# Editing a minibinder against a DUF4105 domain-containing protein

The target, a DUF4105 domain-containing protein from Pseudomonadota: MKVRATLGIATVLLFGSWLWVGFDQYVGDHEVGSAWEPFLKSRPTLVLLFKNPAQQGLDRDAFDTLDAARQQAFRDYCAVRFGIADPHRCEKAIEDRRL

The starting binder, 79 residues long: SKEEREFMRKMIPIFEKIQRDARHDIPELKREFRRIKRKKKKSKAEKRALRELVPAVDILYFILEVAEASEAIFRAELA

Predicted starting complex, target first:
């Protein structure tokens, strides 16, 4: 009985964490490497791993230079990653966090 | 409910302190990362520090996000 209740509580906590915590890809150079940054999602999703659609290798393409599909993908990424609707505010938030 | 409200009131300053500490520490760690990154020759310890500073900054940002969200939720509940 205690094991089943513990498993039930653990399952709820794990699923809740899955819905609200995501991992965003950090792309570093050869000295730093790449990593996954934990973050709080701005709304619940089943998606766990996120990549910035504007990221091109080590560089980030400016939002205004992206085609329409990548622009929409970037807006979707920003909504969940930062809760920001304005793509230019999102670009600033990404740049402000850069090491 | 009264006890829950009192708990929330006491926790808000704690979340604020966590945020202040994180906001203070993040620039310090970024500055150290940049200092080491700029060096042409790096010791073994310095190369390791570059790799460790990335997750340290990431964890502080995550802690900051959690504390901000928790404070916002508690203030909304007390309003």
């Amino acid at each position: 009985m205690k094991v089943r209740a513990t498993l039930g509580i653990a399952t709820v906590l794990l699923f809740g964490s899955w819905l609200w915590v995501g991992f965003d890809q950090y792309v570093g150079d050869h000295e730093v490497g790449s990593a996954w940054e934990p973050f709080l999602k701005s709304r619940p999703t089943l998606v766990l791993l996120f990549k910035n659609p504007a990221q091109q290798g080590l560089d980030r393409d400016a939002f205004d230079t992206l085609d329409a599909a990548r622009q929409q993908a970037f807006r979707d990424y920003c909504a969940v990653r930062f809760g920001i609707a304005d793509p230019h505010r999102c670009e600033k938030a990404i740049e402000d966090r850069r090491l | 409910s009264k006890e829950e409200r009192e708990f929330m009131r006491k926790m808000i300053p704690i979340f604020e302190k966590i945020q202040r500490d994180a906001r203070h520490d993040i620039p310090e760690l970024k500055r150290e990362f940049r200092r080491i990154k700029r060096k042409k020759k790096k010791s073994k310890a310095e190369k390791r520090a570059l790799r460790e500073l990335v997750p340290a900054v990431d964890i502080l940002y995550f802690i900051l996000e959690v504390a901000e969200a928790s404070e916002a939720i508690f203030r909304a509940e007390l309003a």

The target's site combines strand residues, including Val21, Tyr26, Glu37, Pro38, Phe39 and Leu40, with the loop residues Asp29, Glu31, Val32 and Leu99 and the helical residues Arg81 and Arg97. The binder meets it with two helices and the loop between them.

The effect of each edit is inferred from a predicted complex, so structures and outcomes alike are computed, not measured. Each candidate is compared with its parent, the best design so far.

## K10R/L29G/E46D/S70G

What is the predicted binding consequence of K10R/L29G/E46D/S70G? Essentially unaltered binding, so the starting design remains the parent. None of these binder positions holds a steady contact with the target before or after the edits. Glycine usually destabilizes helices, but the new glycines carry no evident cost here.

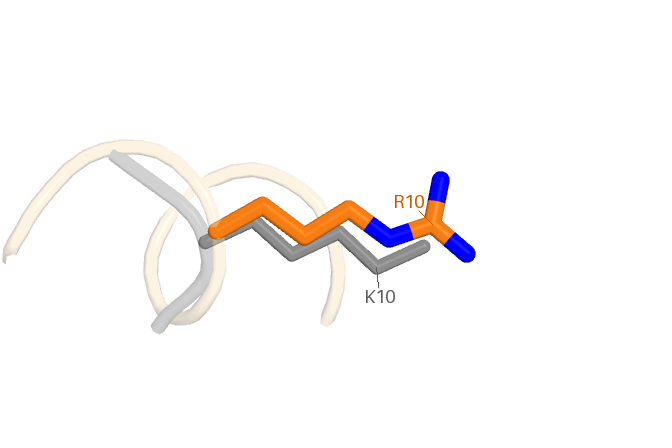
Binder edit K10R, with the old side chain gray and the new one orange; target residues, blue in close-ups, are too distant to appear here. The close-ups each come from a single predicted structure, whose polar contacts are dashed; the discussion ignores those that don't recur across predictions.

## F62I/V66Y

Would F62I/V66Y strengthen the binder's grip on the target? No, it weakens the predicted grip. In the parent's second helix, Phe62 lies against target Val21, Pro38, Phe39 and Leu40, and binder Val66 also meets Leu40. The candidate cannot be placed reliably on the target. Isoleucine may cover this hydrophobic patch less fully, or tyrosine may crowd its edge.

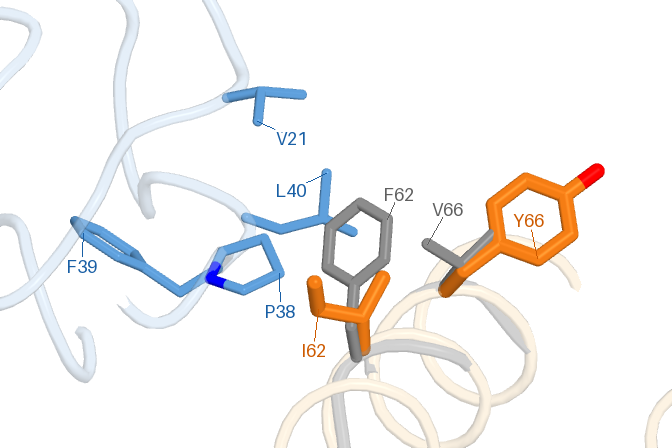
F62I/V66Y overlaid on the parent's pose, with target Val21, Pro38, Phe39 and Leu40.

## R51K/Y61M/F62V/E65N

Does R51K/Y61M/F62V/E65N represent an improvement in binding? No, a large predicted regression, with no dependable pose. Binder Arg51 is peripheral, but Tyr61 rests on target Arg97, and binder Glu65 forms salt bridges with target Arg81 and Arg97. Asparagine lacks the charge for those bridges, while valine offers the hydrophobic patch much less surface than Phe62. Any of these changes could contribute.

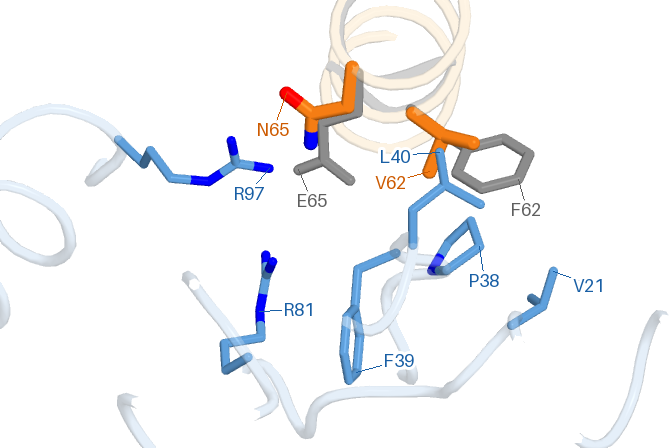
F62V/E65N overlaid on the parent's pose, with target residues including Phe39, Leu40, Arg81 and Arg97.

## K30W/R34V

Is predicted binding lower or higher after K30W/R34V? Much lower. In the parent's first helix, Lys30 hydrogen-bonds to the backbone of target Asp96 and Arg97 and leans on Leu99, while binder Arg34 only grazes target Arg98 and Leu99. The candidate's placement is uncertain, but a rigid, bulky tryptophan may fit poorly where the flexible lysine reaches the backbone.

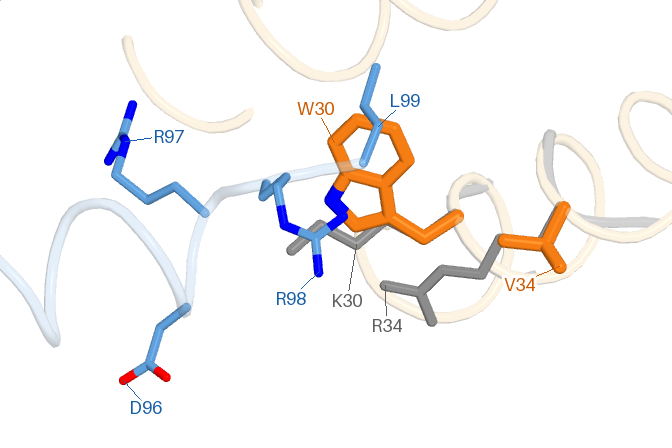
K30W/R34V overlaid on the parent's pose, with target Asp96, Arg97, Arg98 and Leu99.

## K37E/L50F/D58L/F62I

Does the K37E/L50F/D58L/F62I candidate lose affinity for the target? Yes, the predicted loss is large, and no clear pose emerges. Binder Lys37 normally forms salt bridges with target Asp29 and Glu31, so glutamate probably turns attraction into repulsion. The other edits replace binder Leu50 beside target Glu31, binder Asp58 beside target Glu37, and binder Phe62 on the hydrophobic patch, so the charge reversal cannot be singled out.

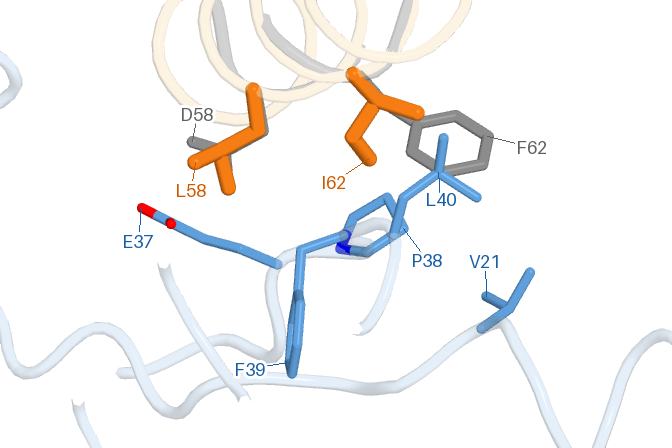
D58L/F62I overlaid on the parent's pose, with target Val21 and Glu37 through Leu40.

## E6A/F15Y/R51K/E77A

Any binding benefit from E6A/F15Y/R51K/E77A? No predicted benefit and no harm, so the parent stays. Binder positions 6, 15 and 77 make no lasting contact with the target in either design. At position 51, lysine keeps arginine's positive charge and brushes target Glu31 and Val32 just as lightly.

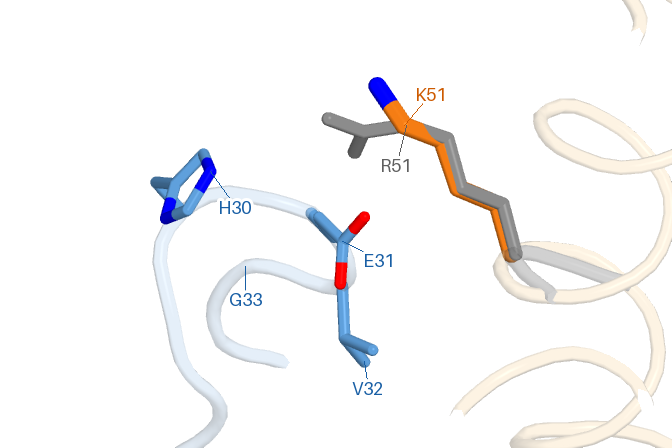
R51K beside target His30, Glu31, Val32 and Gly33.

## Y61E/A69M

What does Y61E/A69M do to binding? Predicted binding is greatly reduced. The parent's Tyr61 lies against target Arg97, and its Ala69 scarcely reaches target Leu40. Glutamate could in principle pair with arginine, yet the candidate finds no convincing pose. The loss of tyrosine's packing surface or the extra bulk of methionine may be responsible.

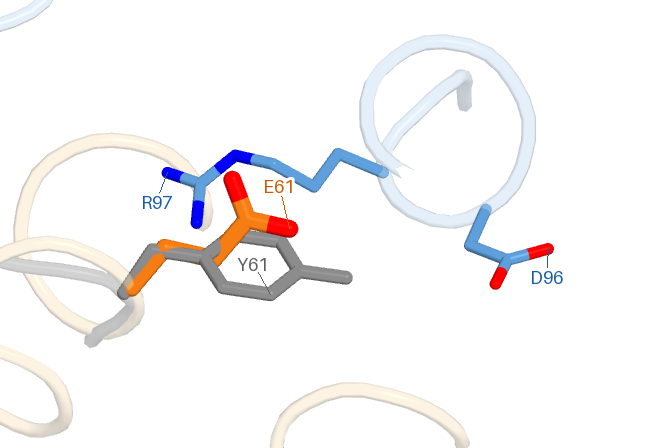
Y61E overlaid on the parent's pose, with target Asp96 and Arg97.

## L50Y/V57Y/F62M/E65K

Would L50Y/V57Y/F62M/E65K tighten the binder's hold? No, the modelled hold is far weaker and the pose unresolved. E65K puts a positive charge where the parent pairs with target Arg81 and Arg97, and F62M takes the ring off the hydrophobic patch. The tyrosines also add bulk where binder Leu50 meets target Glu31 and binder Val57 meets target Leu99. Repulsion and poor fit are both plausible.

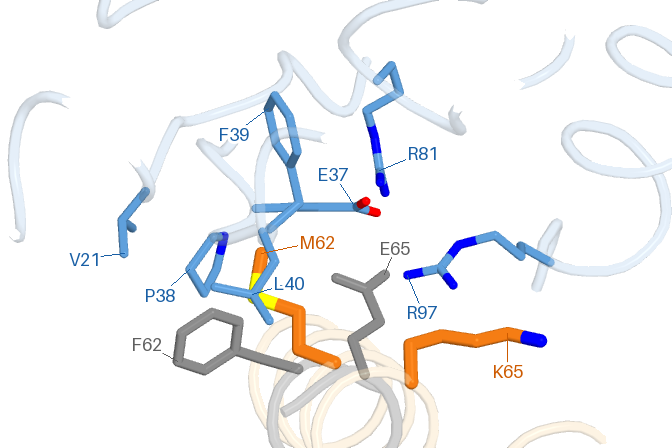
F62M/E65K overlaid on the parent's pose, with target residues including Phe39, Leu40, Arg81 and Arg97.

## K30E/L50V

Is K30E/L50V an improvement in binding? No, it is a large computed regression, without a trustworthy pose. A charged glutamate cannot donate the hydrogen bonds that binder Lys30 gives to the backbone of target Asp96 and Arg97. Valine, shorter than binder Leu50, may also fail to reach target Glu31.

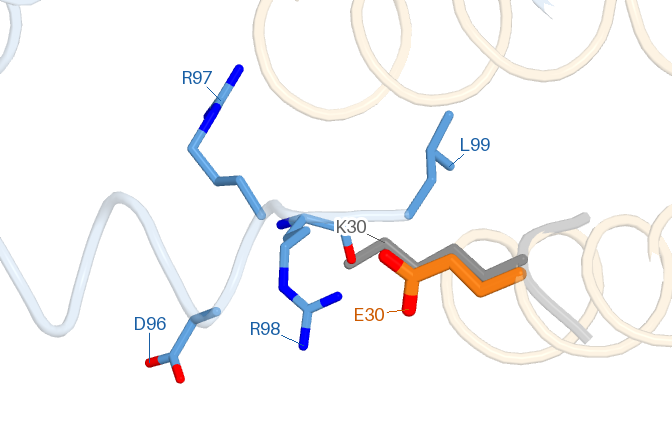
K30E overlaid on the parent's pose, with target Asp96 through Leu99.

## R51Q/V54W

Is binding lower or higher after R51Q/V54W? Lower, by prediction. Binder Val54 sits among target Tyr26, Val32 and Leu99, where tryptophan may be too large. R51Q also removes a positive charge near target Glu31, although the original contact is faint. The candidate's pose is too uncertain to confirm either explanation.

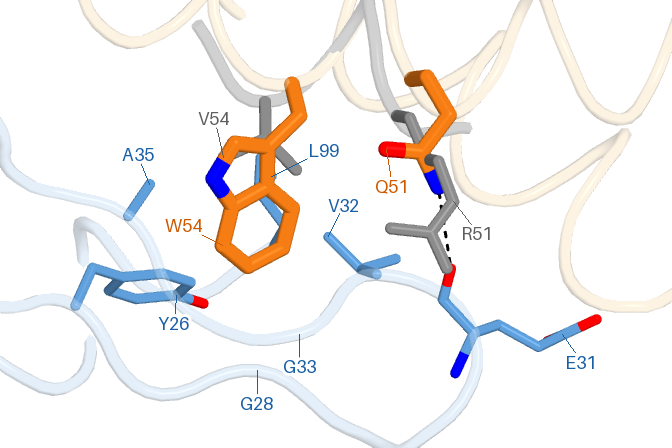
R51Q/V54W with target residues including Tyr26, Glu31, Val32 and Leu99.

## R51E/Y61L

Does R51E/Y61L cost the binder affinity? Yes, much of its predicted affinity is lost, along with any reliable pose. Leucine may not reproduce the broad contact of binder Tyr61 with target Arg97. Glutamate at binder position 51 also brings a negative charge near target Glu31, which could matter even without close packing.

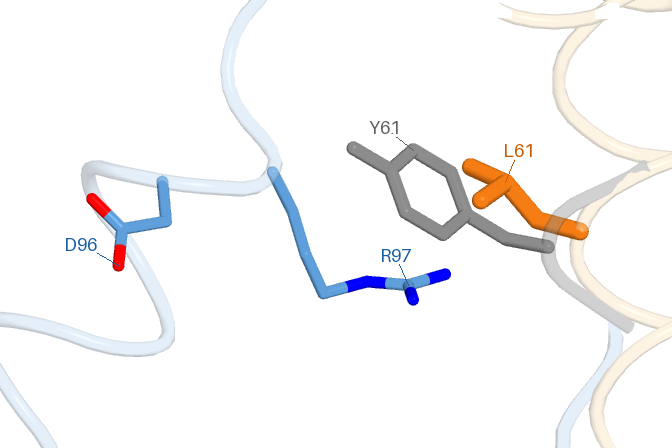
Y61L beside target Asp96 and Arg97.

## F33L/V57D/D58V/V66I

Any binding benefit from F33L/V57D/D58V/V66I? None; it is a severe predicted liability, and the placement is doubtful. Binder Phe33 and Val57 both touch target Leu99 in the parent, so shrinking one and charging the other may spoil that nonpolar contact. The effects of D58V beside target Glu37 and the conservative V66I beside target Leu40 cannot be separated from the rest.

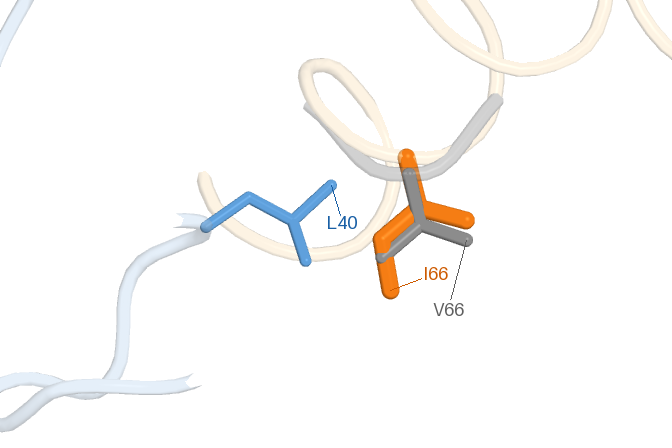
V66I overlaid on the parent's pose, with target Leu40.

## K30H/R34Y

What is the binding consequence of K30H/R34Y? Predicted binding is about the same, and the edits are not kept. Binder His30 still touches target Leu99 but lacks lysine's hydrogen bonds to the target backbone. Binder Tyr34 now rests on Leu99 and hydrogen-bonds to its backbone, while binder Arg51 settles against target Val32. The new contacts may offset the lost ones, which suggests that lysine at position 30 is replaceable in suitable company.

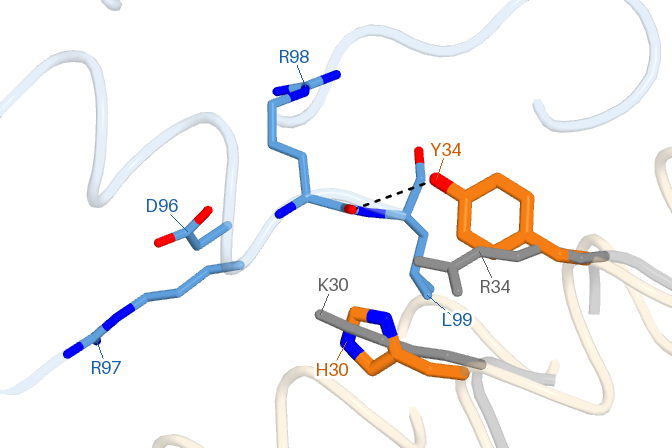
K30H/R34Y beside target Asp96, Arg97, Arg98 and Leu99.

## F33V/F62V

Would F33V/F62V strengthen the grip? No, the predicted grip is far weaker, with no well-defined pose. Binder Phe33 covers target Val32 and Leu99, and binder Phe62 covers the patch around target Phe39. Valine is hydrophobic too but much smaller, so size and shape probably matter at one or both positions.

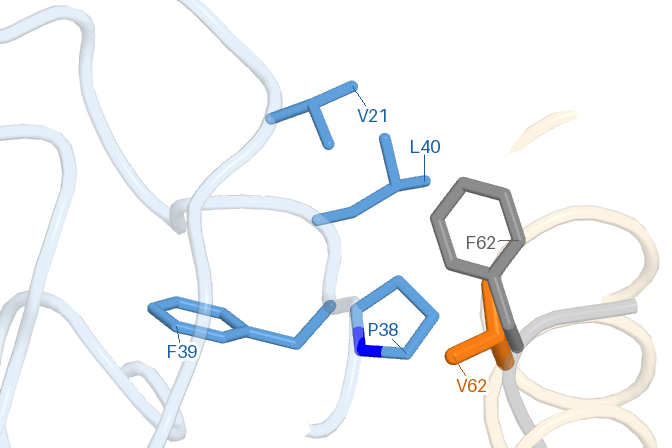
F62V overlaid on the parent's pose, with target Val21, Pro38, Phe39 and Leu40.

## R34L/K37I/Y61A/F62M

Does R34L/K37I/Y61A/F62M improve binding? No, a large regression is predicted, and the candidate has no secure placement. Binder Arg34 makes little contact to begin with. However, K37I removes the charge that pairs with target Asp29 and Glu31, Y61A removes the ring on target Arg97, and F62M removes the ring on the hydrophobic patch. These losses may add up.

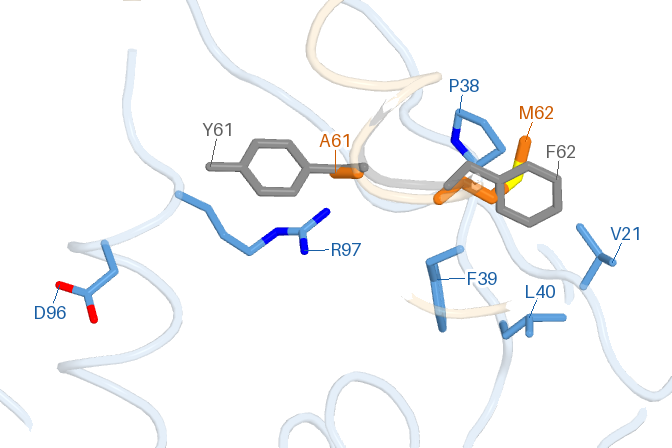
Y61A/F62M overlaid on the parent's pose, with target residues including Val21, Phe39, Leu40 and Arg97.

## D58H/I59M

Is predicted binding lower or higher after D58H/I59M? Much higher, and this candidate becomes the parent. In the second helix, binder Asp58 holds a negative charge close to target Glu37. His58 keeps the packing on Glu37 without that like charge and also reaches target Tyr26. Relief of repulsion and the added ring contact are the likely reasons. Neither isoleucine nor methionine at binder position 59 touches the target steadily here, though a contribution from I59M cannot be excluded.

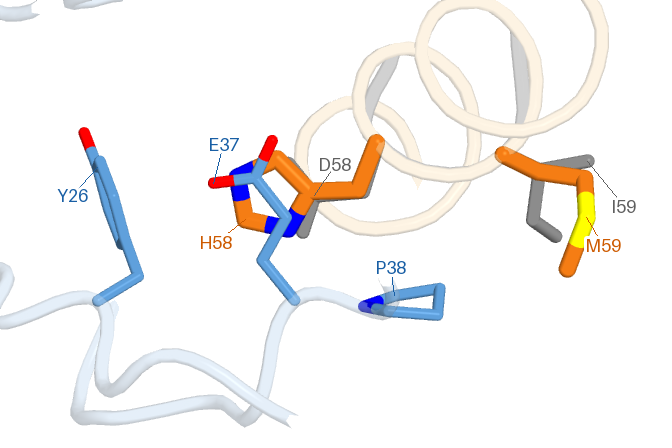
D58H/I59M beside target Tyr26, Glu37 and Pro38.

## F33L/K37V/R51Q/V57F

Does F33L/K37V/R51Q/V57F lose affinity relative to the new parent? Yes, predicted affinity falls steeply. Binder Val37 touches target Val32 but cannot form lysine's salt bridges with Asp29 and Glu31. Binder Leu33 keeps target Leu99 and loses Val32, and binder Gln51 has no steady contact. Target Leu99 also meets binder Phe57 and Arg34 but parts from Lys30, while binder Leu50 leaves target Glu31. The rearranged packing apparently fails to make up for what is lost.

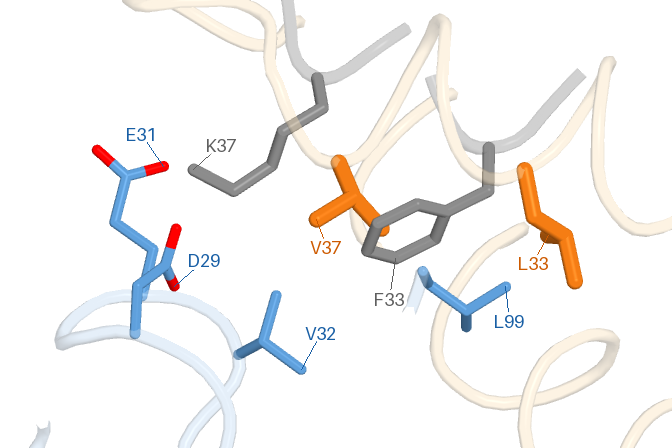
F33L/K37V beside target Asp29, Glu31, Val32 and Leu99.

## E4A/F15L/P55F/Y61R

Any binding benefit from E4A/F15L/P55F/Y61R? Yes, a predicted benefit, and all four edits join D58H/I59M in the parent. Like tyrosine, binder Arg61 lies against target Arg97, and it adds a hydrogen bond to that residue's backbone despite their like charges. Binder Met59 now reaches target Pro38. In exchange, binder Lys30 loses its bond to target Asp96, binder Leu50 its contact with target Glu31, and binder Glu65 its salt bridge with target Arg97.

Binder positions 4, 15 and 55 have no steady target contact, but replacing Pro55 may stabilize the second helix. The gain cannot be assigned to any single edit.

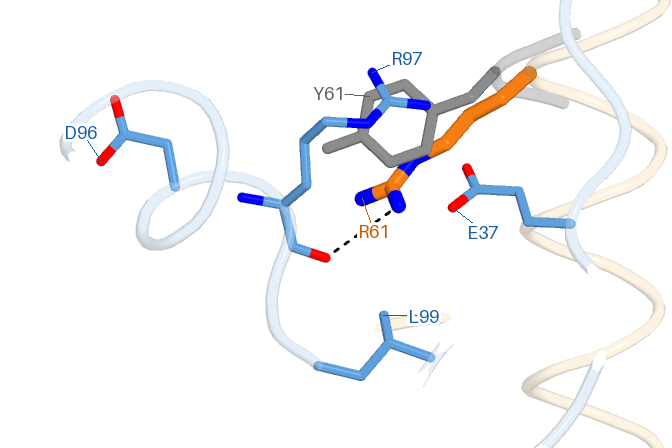
Y61R beside target Glu37, Asp96, Arg97 and Leu99.

## K10A/H58V/R61Y/E77A

How does K10A/H58V/R61Y/E77A affect binding? Predicted binding is greatly reduced, so the parent stays. Binder Val58 touches target Glu37 but misses Tyr26, and binder Tyr61 lacks the hydrogen bond to the backbone of target Arg97. Binder positions 10 and 77 remain outside the interface.

The loss comes even though binder Glu65 regains salt bridges with target Arg81 and Arg97, and binder Lys30 its bond to target Asp96. This suggests that histidine offers more than the absence of a negative charge, although R61Y may share the blame.

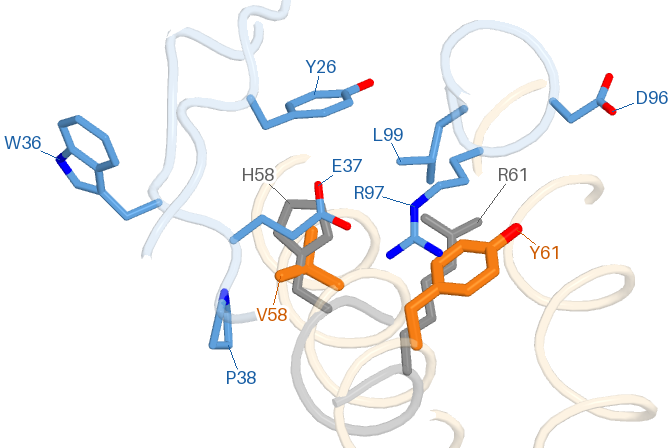
H58V/R61Y with target residues including Tyr26, Glu37, Asp96 and Arg97.

## The final design and what this target wants

The best design carries E4A/F15L/P55F/D58H/I59M/Y61R. It is predicted to bind far better than the starting design, with a confidently modelled interface.

Its sequence: SKEAREFMRKMIPILEKIQRDARHDIPELKREFRRIKRKKKKSKAEKRALRELVFAVHMLRFILEVAEASEAIFRAELA

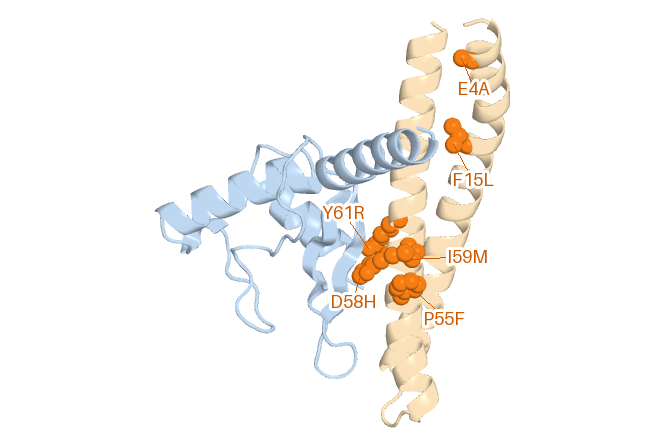
The final complex, with the target pale blue, the binder pale orange and side chains that differ from the start as orange spheres.

On the binder's second helix, the predictions favor a large aromatic residue, Phe62, over target Val21, Pro38, Phe39 and Leu40. Binder Val66 supports it, as does Glu65, which hydrogen-bonds to the backbone of target Leu40. They also favor His58 against target Tyr26 and Glu37, Met59 against target Pro38, and the long hydrogen-bond donor Arg61 at target Arg97, in a helix with phenylalanine in place of Pro55.

Around target Leu99, the favored binder residues are aromatic Phe33, compact Val54 and Val57, and Lys30, for which the His30 and Tyr34 pair is an even trade in the starting design. Positive binder residues Lys37 and Lys42 complement the target's acidic loop at Asp29 and Glu31.

The predictions argue against acids at binder positions 37, 51 and 58, which lie near target acids, and at positions 30, 57 and 61. Candidates that lose the ring of Phe62 or Phe33, replace Glu65, or put bulky rings at 54 or 57 also fare badly. Because every candidate combines edits, these preferences for individual positions remain inferences.